A tryptophan sits at the heart of this site on a HEAT repeat domain-containing protein from Bacteroidaceae, amid helices bearing both greasy and charged side chains. The binder is a nanobody.

Target: MISTIEEYIRLCDSDCRSDNRRTIVEELSHDVVSTILNHYPERLVWLAHNKRLPLEVLEILSNNETEDIRFTVAMTRRCNRKIFENLLLDKSESIRLILVRNKKL

Starting nanobody: QVQLQESGGGLVQPGGSLRLSCAASGFKFNNSIMRWYRQAPGEEREFVAFIFDLGDITNYADSVKGRFTISRDNGKNTLYLQMNSLKPEDTAVYFCVAINPRGEESWGQGTQVTVSS

Folding the sequences together gives this model.
Amino acid sequence: MISTIEEYIRLCDSDCRSDNRRTIVEELSHDVVSTILNHYPERLVWLAHNKRLPLEVLEILSNNETEDIRFTVAMTRRCNRKIFENLLLDKSESIRLILVRNKKL
Amino acid sequence: QVQLQESGGGLVQPGGSLRLSCAASGFKFNNSIMRWYRQAPGEEREFVAFIFDLGDITNYADSVKGRFTISRDNGKNTLYLQMNSLKPEDTAVYFCVAINPRGEESWGQGTQVTVSS
Repeated sequence: MISTIEEYIRLCDSDCRSDNRRTIVEELSHDVVSTILNHYPERLVWLAHNKRLPLEVLEILSNNETEDIRFTVAMTRRCNRKIFENLLLDKSESIRLILVRNKKL
Repeated sequence: QVQLQESGGGLVQPGGSLRLSCAASGFKFNNSIMRWYRQAPGEEREFVAFIFDLGDITNYADSVKGRFTISRDNGKNTLYLQMNSLKPEDTAVYFCVAINPRGEESWGQGTQVTVSS
């Protein structure tokens, strides 16, 4: 588990692939996720690829103003009903097309 | 400087195959998540496929699933897209994209794929 924002940033910014990989596969504490959501918007696209993110976090990201973040949520195939409904009504045709073609997931 | 250079596009008949390559330099390719996108004239850019840093996780748009295969060779800093059973609807410029752990996105210039009888 990655428990501090300082550790998360160090792992992301590391030149070591195994450090970077930890940010994809390990659970992030609630405090880390909350801090990134509130204070580090430039890191949200990478955060959205974390395999352990709670669905409520993906739901928040599915409503983000930035198309690339919403697009990343759509591509992960980790949708509940709310995430699916949010993205199906997305103003971006590209996002809607992902969902229409992948709804059988 | 980050560089992504696609190649392998061209003209092919329906039902044919192409293999796209994306050669990467100027960054830690092995640390990046990679994607393929495509864009047909007058249309928005469309997701095609992505692959995680180890190649352990892949995903595809339904329109290409079962026909296209994304892969990477981390020893050669190269991303691939094997395209089989090509259809006229696959005609587009294909772009490779790298996303690094800092959240930075880098785009190639694209390679044209044309599927026509």

All structures and binding outcomes here are computed rather than measured. Numbering runs sequentially along each chain, without an antibody scheme. Each step substitutes residues in the running best nanobody.

## Step 1: Positions 28 and 101

Binder K28 in CDR1 rests on target D15, and P101 in CDR3 on target C12, N20 and W46. What follows from K to T at position 28 with P to S at position 101?

Prediction: The design binds much more weakly, so the start remains the running best. It has no reliable modelled placement, leaving no contacts to explain the loss.

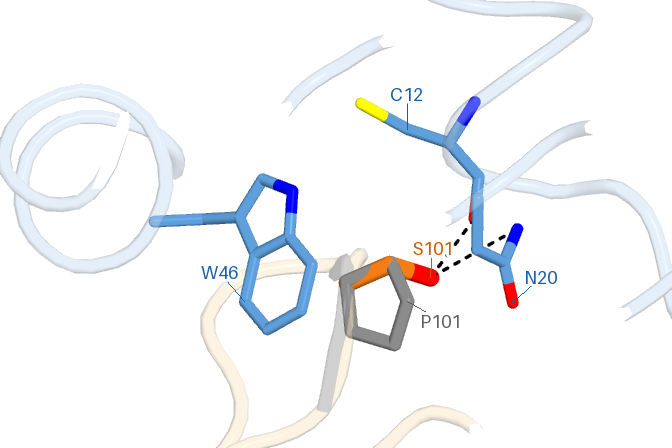
P to S at position 101, old side chain gray and new orange, with target C12, N20 and W46 in blue. The close-ups each come from a single predicted structure, whose polar contacts are dashed; the text follows the consensus of the predictions, so the two can differ.

## Step 2: Position 30

Binder N30 in CDR1 only grazes target R17. What does N to K at position 30 do?

Prediction: Binding is about the same, and N30 stays. Lysine also just grazes R17, probably too peripheral to matter, though binder N31 gains a hydrogen bond to target D15's backbone.

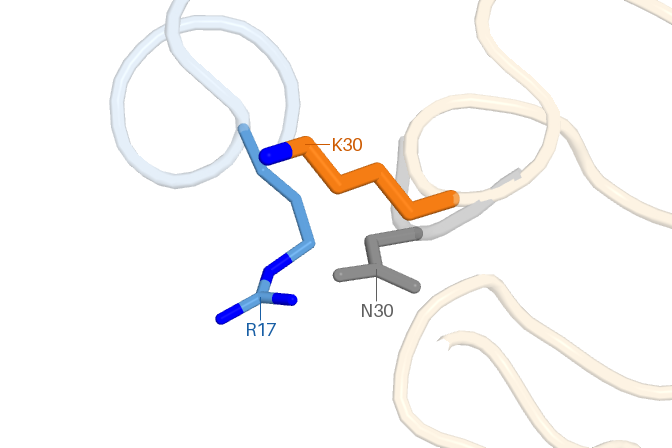
N to K at position 30, beside target R17.

## Step 3: Positions 30 and 102

Binder N30 skims target R17, while R102 in CDR3 forms a salt bridge with target D13. How does N to D at position 30 fare with R to H at position 102?

Prediction: This variant binds more weakly and is dropped. D30 gains a salt bridge to R17, but H102 trades the D13 bridge for a hydrogen bond. Binder N31 and F47 lose packing against target R17 and I98, respectively. These losses may outweigh the new bridge.

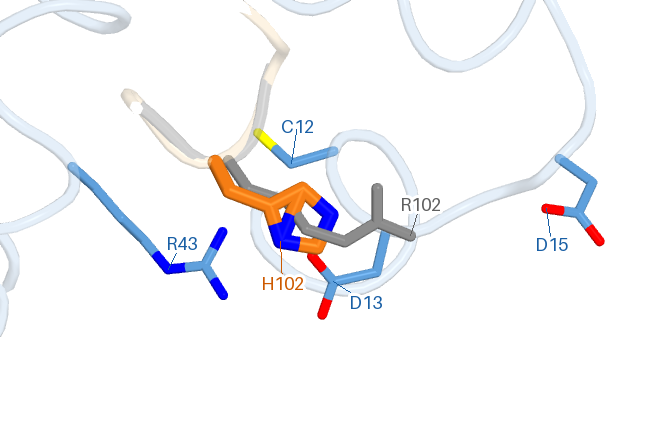
R to H at position 102, near target D13 and R43.

## Step 4: Position 103

Binder G103 in CDR3 lightly brushes target E42, V45 and W46. What comes of G to S at position 103?

Prediction: The nanobody binds more tightly and becomes the running best. Serine leans on target R43 and hydrogen-bonds to the backbone of R43 and W46, while binder Y60 and D62 engage target R77. A small side chain may fill spare room or steady the loop.

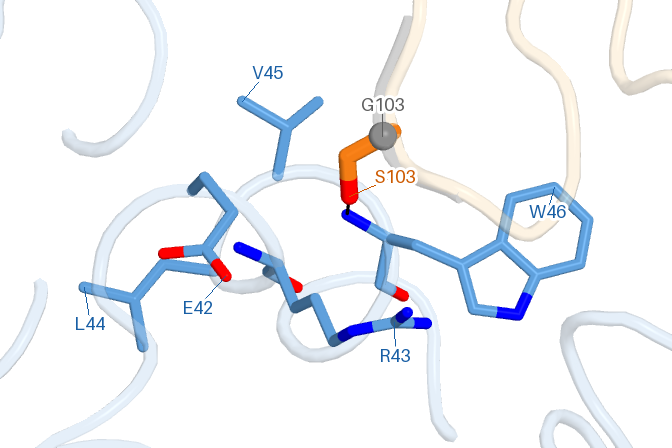
G to S at position 103, with target E42 through W46.

## Step 5: Positions 56 and 101

Binder D56 in CDR2 pairs its charge with target R21, and P101 lies against target C12, N20 and W46. What about D to G at position 56 with P to S at position 101?

Prediction: Binding tightens, and both substitutions are kept. G56 has no lasting contact, while S101 hydrogen-bonds to C12's backbone and still touches C12 and W46. The nanobody shifts, bringing its F50 onto target H49 and its F52 onto W46, as its I33 and R35 lose contacts. This reseating may explain the gain, though neither substitution can be credited alone.

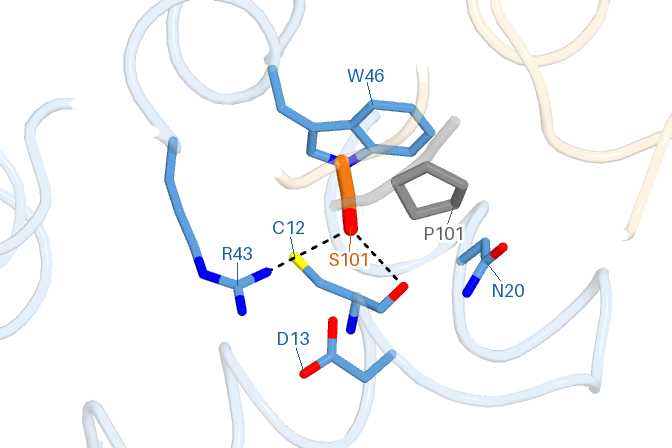
P to S at position 101, near target C12, N20 and W46.

## Step 6: Positions 57 and 102

Binder I57 in CDR2 skims target M75, T76 and R77. Binder R102 bridges to target D13 and lies against the similarly charged R43. What follows from I to L at position 57 with R to G at position 102?

Prediction: The result binds much more weakly and is discarded. L57 remains marginal, and G102 scarcely reaches R43. Losing the D13 salt bridge is a plausible cause, echoing step 3, but neither step isolates it.

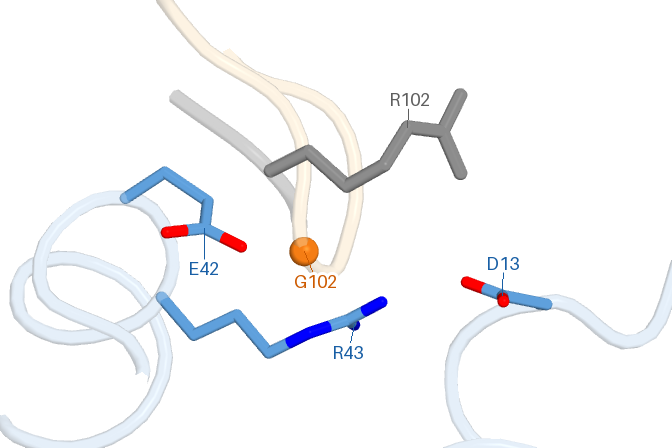
R to G at position 102, with target D13, E42 and R43.

## Step 7: Positions 35 and 54

Binder R35 in CDR1 forms a salt bridge with target D68, and L54 in CDR2 nestles among target R17, N20, R21 and W46. How does R to N at position 35 fare with L to Y at position 54?

Prediction: Binding is far weaker, and neither is kept. The nanobody shifts, N35 loses the bridge, and Y54 packs against only R17 and R21. Both lost charge and added bulk could contribute.

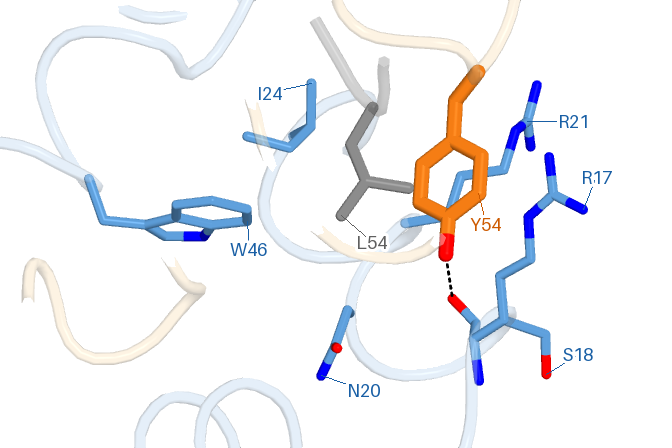
L to Y at position 54, among target R17, N20, R21 and W46.

## Step 8: Position 103

Binder S103 now hydrogen-bonds to target E42's backbone. What does S to F at position 103 do?

Prediction: The design binds much more weakly, so serine stays. Phenylalanine meets target V45 and D68 but cannot make that bond. The ring is probably too bulky here, and a poor neighbor for a charged aspartate.

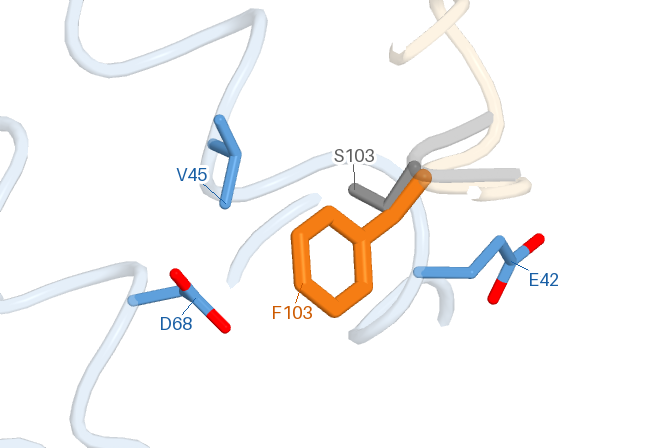
S to F at position 103, with target E42, V45 and D68.

## Step 9: Position 55

Binder G55 in CDR2 makes a backbone hydrogen bond with target K51. What comes of G to A at position 55?

Prediction: Affinity hardly changes, and glycine is retained. The bond survives, and binder S101 gains one to target D13. There appears to be room for a methyl group.

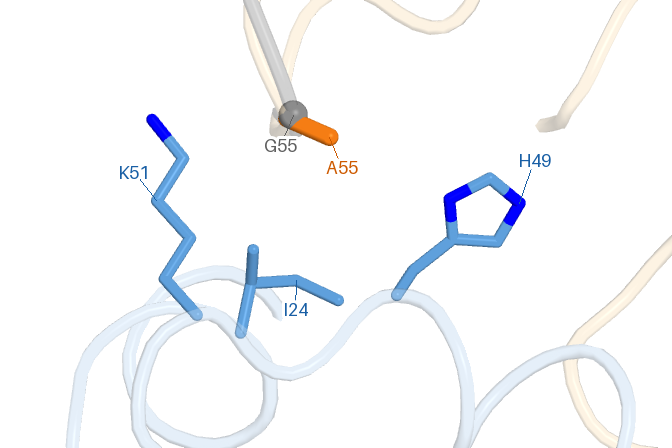
G to A at position 55, near target I24, H49 and K51.

## Step 10: Positions 31 and 55

Binder N31 in CDR1 touches target R17 and hydrogen-bonds to N20, while G55's backbone bonds to target K51. What about N to D at position 31 with G to F at position 55?

Prediction: This variant binds much more weakly and is set aside. No dependable arrangement emerges, so contacts cannot tell whether charge, bulk or both are responsible.

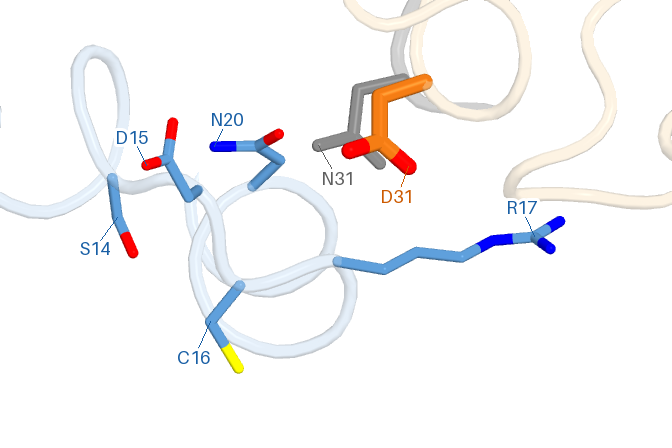
N to D at position 31, near target D15, R17 and N20.

## Step 11: Positions 54 and 103

Binder L54 sits among target R17, N20, R21 and W46, and S103 bonds to target E42's backbone. What follows from L to Y at position 54 with S to T at position 103?

Prediction: Binding weakens sharply, and both are dropped. The nanobody cannot be placed with confidence. Tyrosine's presence here and in step 7 casts suspicion on it, although threonine's branch might also crowd CDR3.

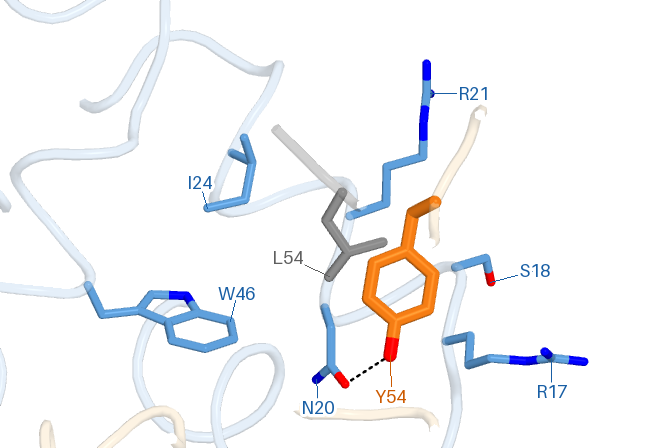
L to Y at position 54, with target R17, N20, R21 and W46.

## Step 12: Position 103

Binder S103 has its hydrogen bond to target E42's backbone. How does S to A at position 103 fare?

Prediction: The nanobody binds about as tightly, and serine remains. Alanine gives up the bond and rests on target V45, suggesting that a small side chain matters more than the hydroxyl.

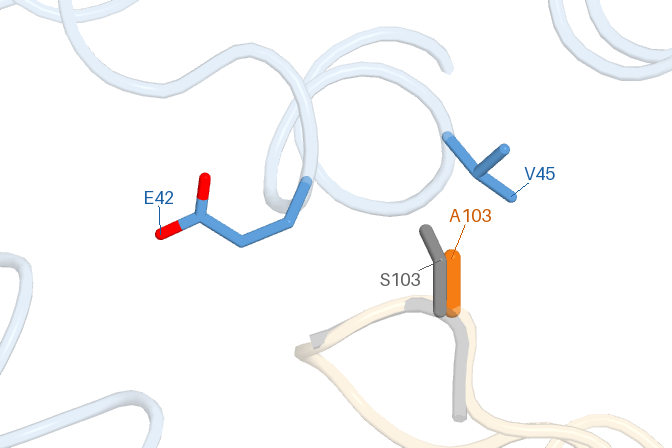
S to A at position 103, beside target E42 and V45.

## Step 13: Position 35

Binder R35 pairs with target D68. What does R to K at position 35 do?

Prediction: The design binds more weakly, so arginine stays. Lysine preserves the salt bridge, but binder F47 and N59 lose contacts with target M75. Charge alone seems insufficient, and arginine's longer reach may help seat this face.

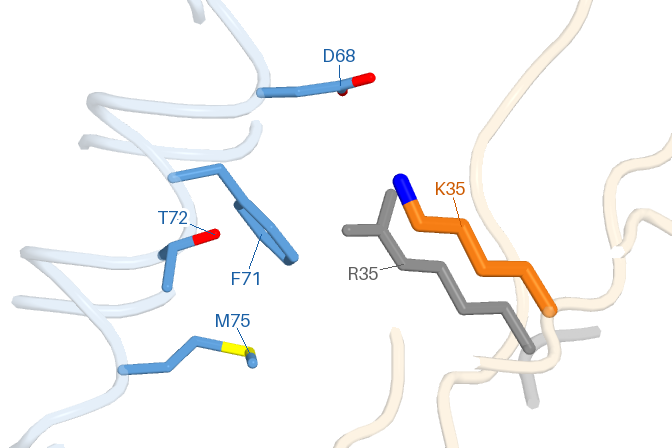
R to K at position 35, with target D68, F71, T72 and M75.

## Step 14: Position 29

Binder F29 in CDR1 makes no persistent contact with the target. What comes of F to L at position 29?

Prediction: This variant binds more tightly and becomes the running best. Leucine also stays off the target. Binder I33 regains target H49, while binder K28 and N31 lose some packing. The contacts offer no clear explanation, though CDR1 may settle differently.

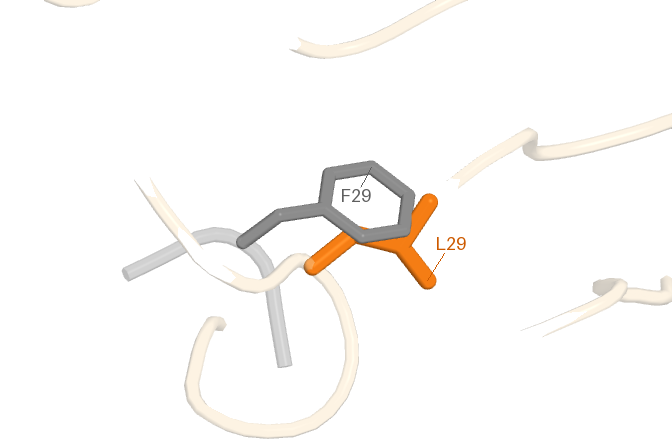
F to L at position 29, with no target residue close enough to draw.

## Step 15: Positions 31 and 57

Binder N31 now touches and hydrogen-bonds to target R17, while I57 brushes target M75 and T76. What about N to Q at position 31 with I to N at position 57?

Prediction: Binding is essentially unchanged, and neither is adopted. Q31 rests on R17 and bonds to target N20 and D15's backbone, while N57 grazes target H49. Backbone bonds lost from binder N30 and T58 may offset the gains.

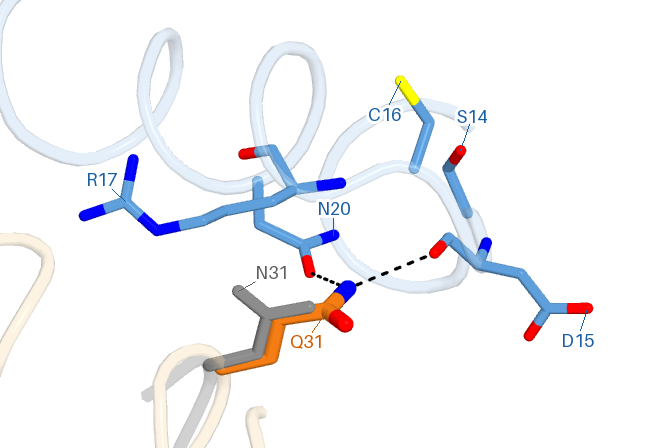
N to Q at position 31, near target D15, R17 and N20.

## Step 16: Position 31

Binder N31 lies against target R17 and hydrogen-bonds to it. How does N to L at position 31 fare?

Prediction: Affinity stays about level, and asparagine remains. Leucine lies against target D15 and R17, so packing can apparently stand in for hydrogen bonding here.

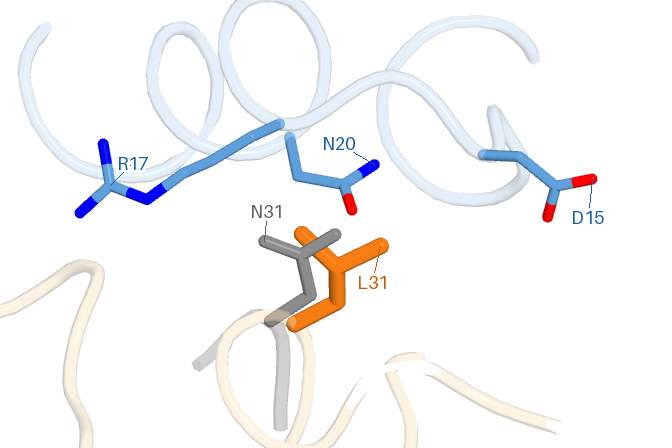
N to L at position 31, with target D15, R17 and N20.

## Step 17: Position 35

Binder R35 holds its salt bridge to target D68. What follows from R to L at position 35?

Prediction: The nanobody binds more weakly, and the substitution is dropped. Leucine finds no steady partner on the target, probably because it is short and uncharged.

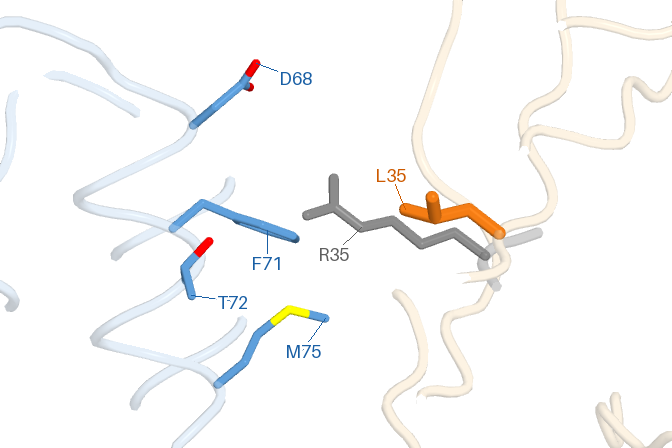
R to L at position 35, near target D68, F71, T72 and M75.

## What this target wants

The overall best comes from step 14 and is predicted to bind much more tightly than the start. It carries F to L at position 29, D to G at position 56, P to S at position 101 and G to S at position 103.

Final nanobody: QVQLQESGGGLVQPGGSLRLSCAASGFKLNNSIMRWYRQAPGEEREFVAFIFDLGGITNYADSVKGRFTISRDNGKNTLYLQMNSLKPEDTAVYFCVAINSRSEESWGQGTQVTVSS

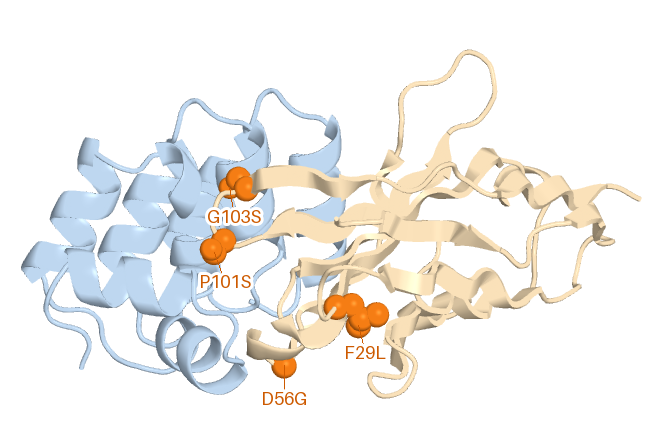
The final complex, target pale blue and binder pale orange, with side chains that differ from the start as orange spheres.

In the modelled interface, binder I33, F47, F50 and F52 cover a largely hydrophobic surface formed by target I24, W46, H49, F71, M75 and I98, though no step tests them. Binder R35, D53, D62 and R102 form salt bridges with target D68, R17, R101 and D13, respectively.

In the binder, the predictions favor arginine at 35, a small serine or alanine at 103, leucine at 29, and glycine at 56 together with serine at 101. They also favor keeping L54 and R102, on evidence from paired substitutions only. Lysine at 30, leucine at 31 and alanine at 55 are tolerated without gain. The predictions argue against replacing R35, even with lysine, and against a bulky ring at 103 or, less certainly, at 54.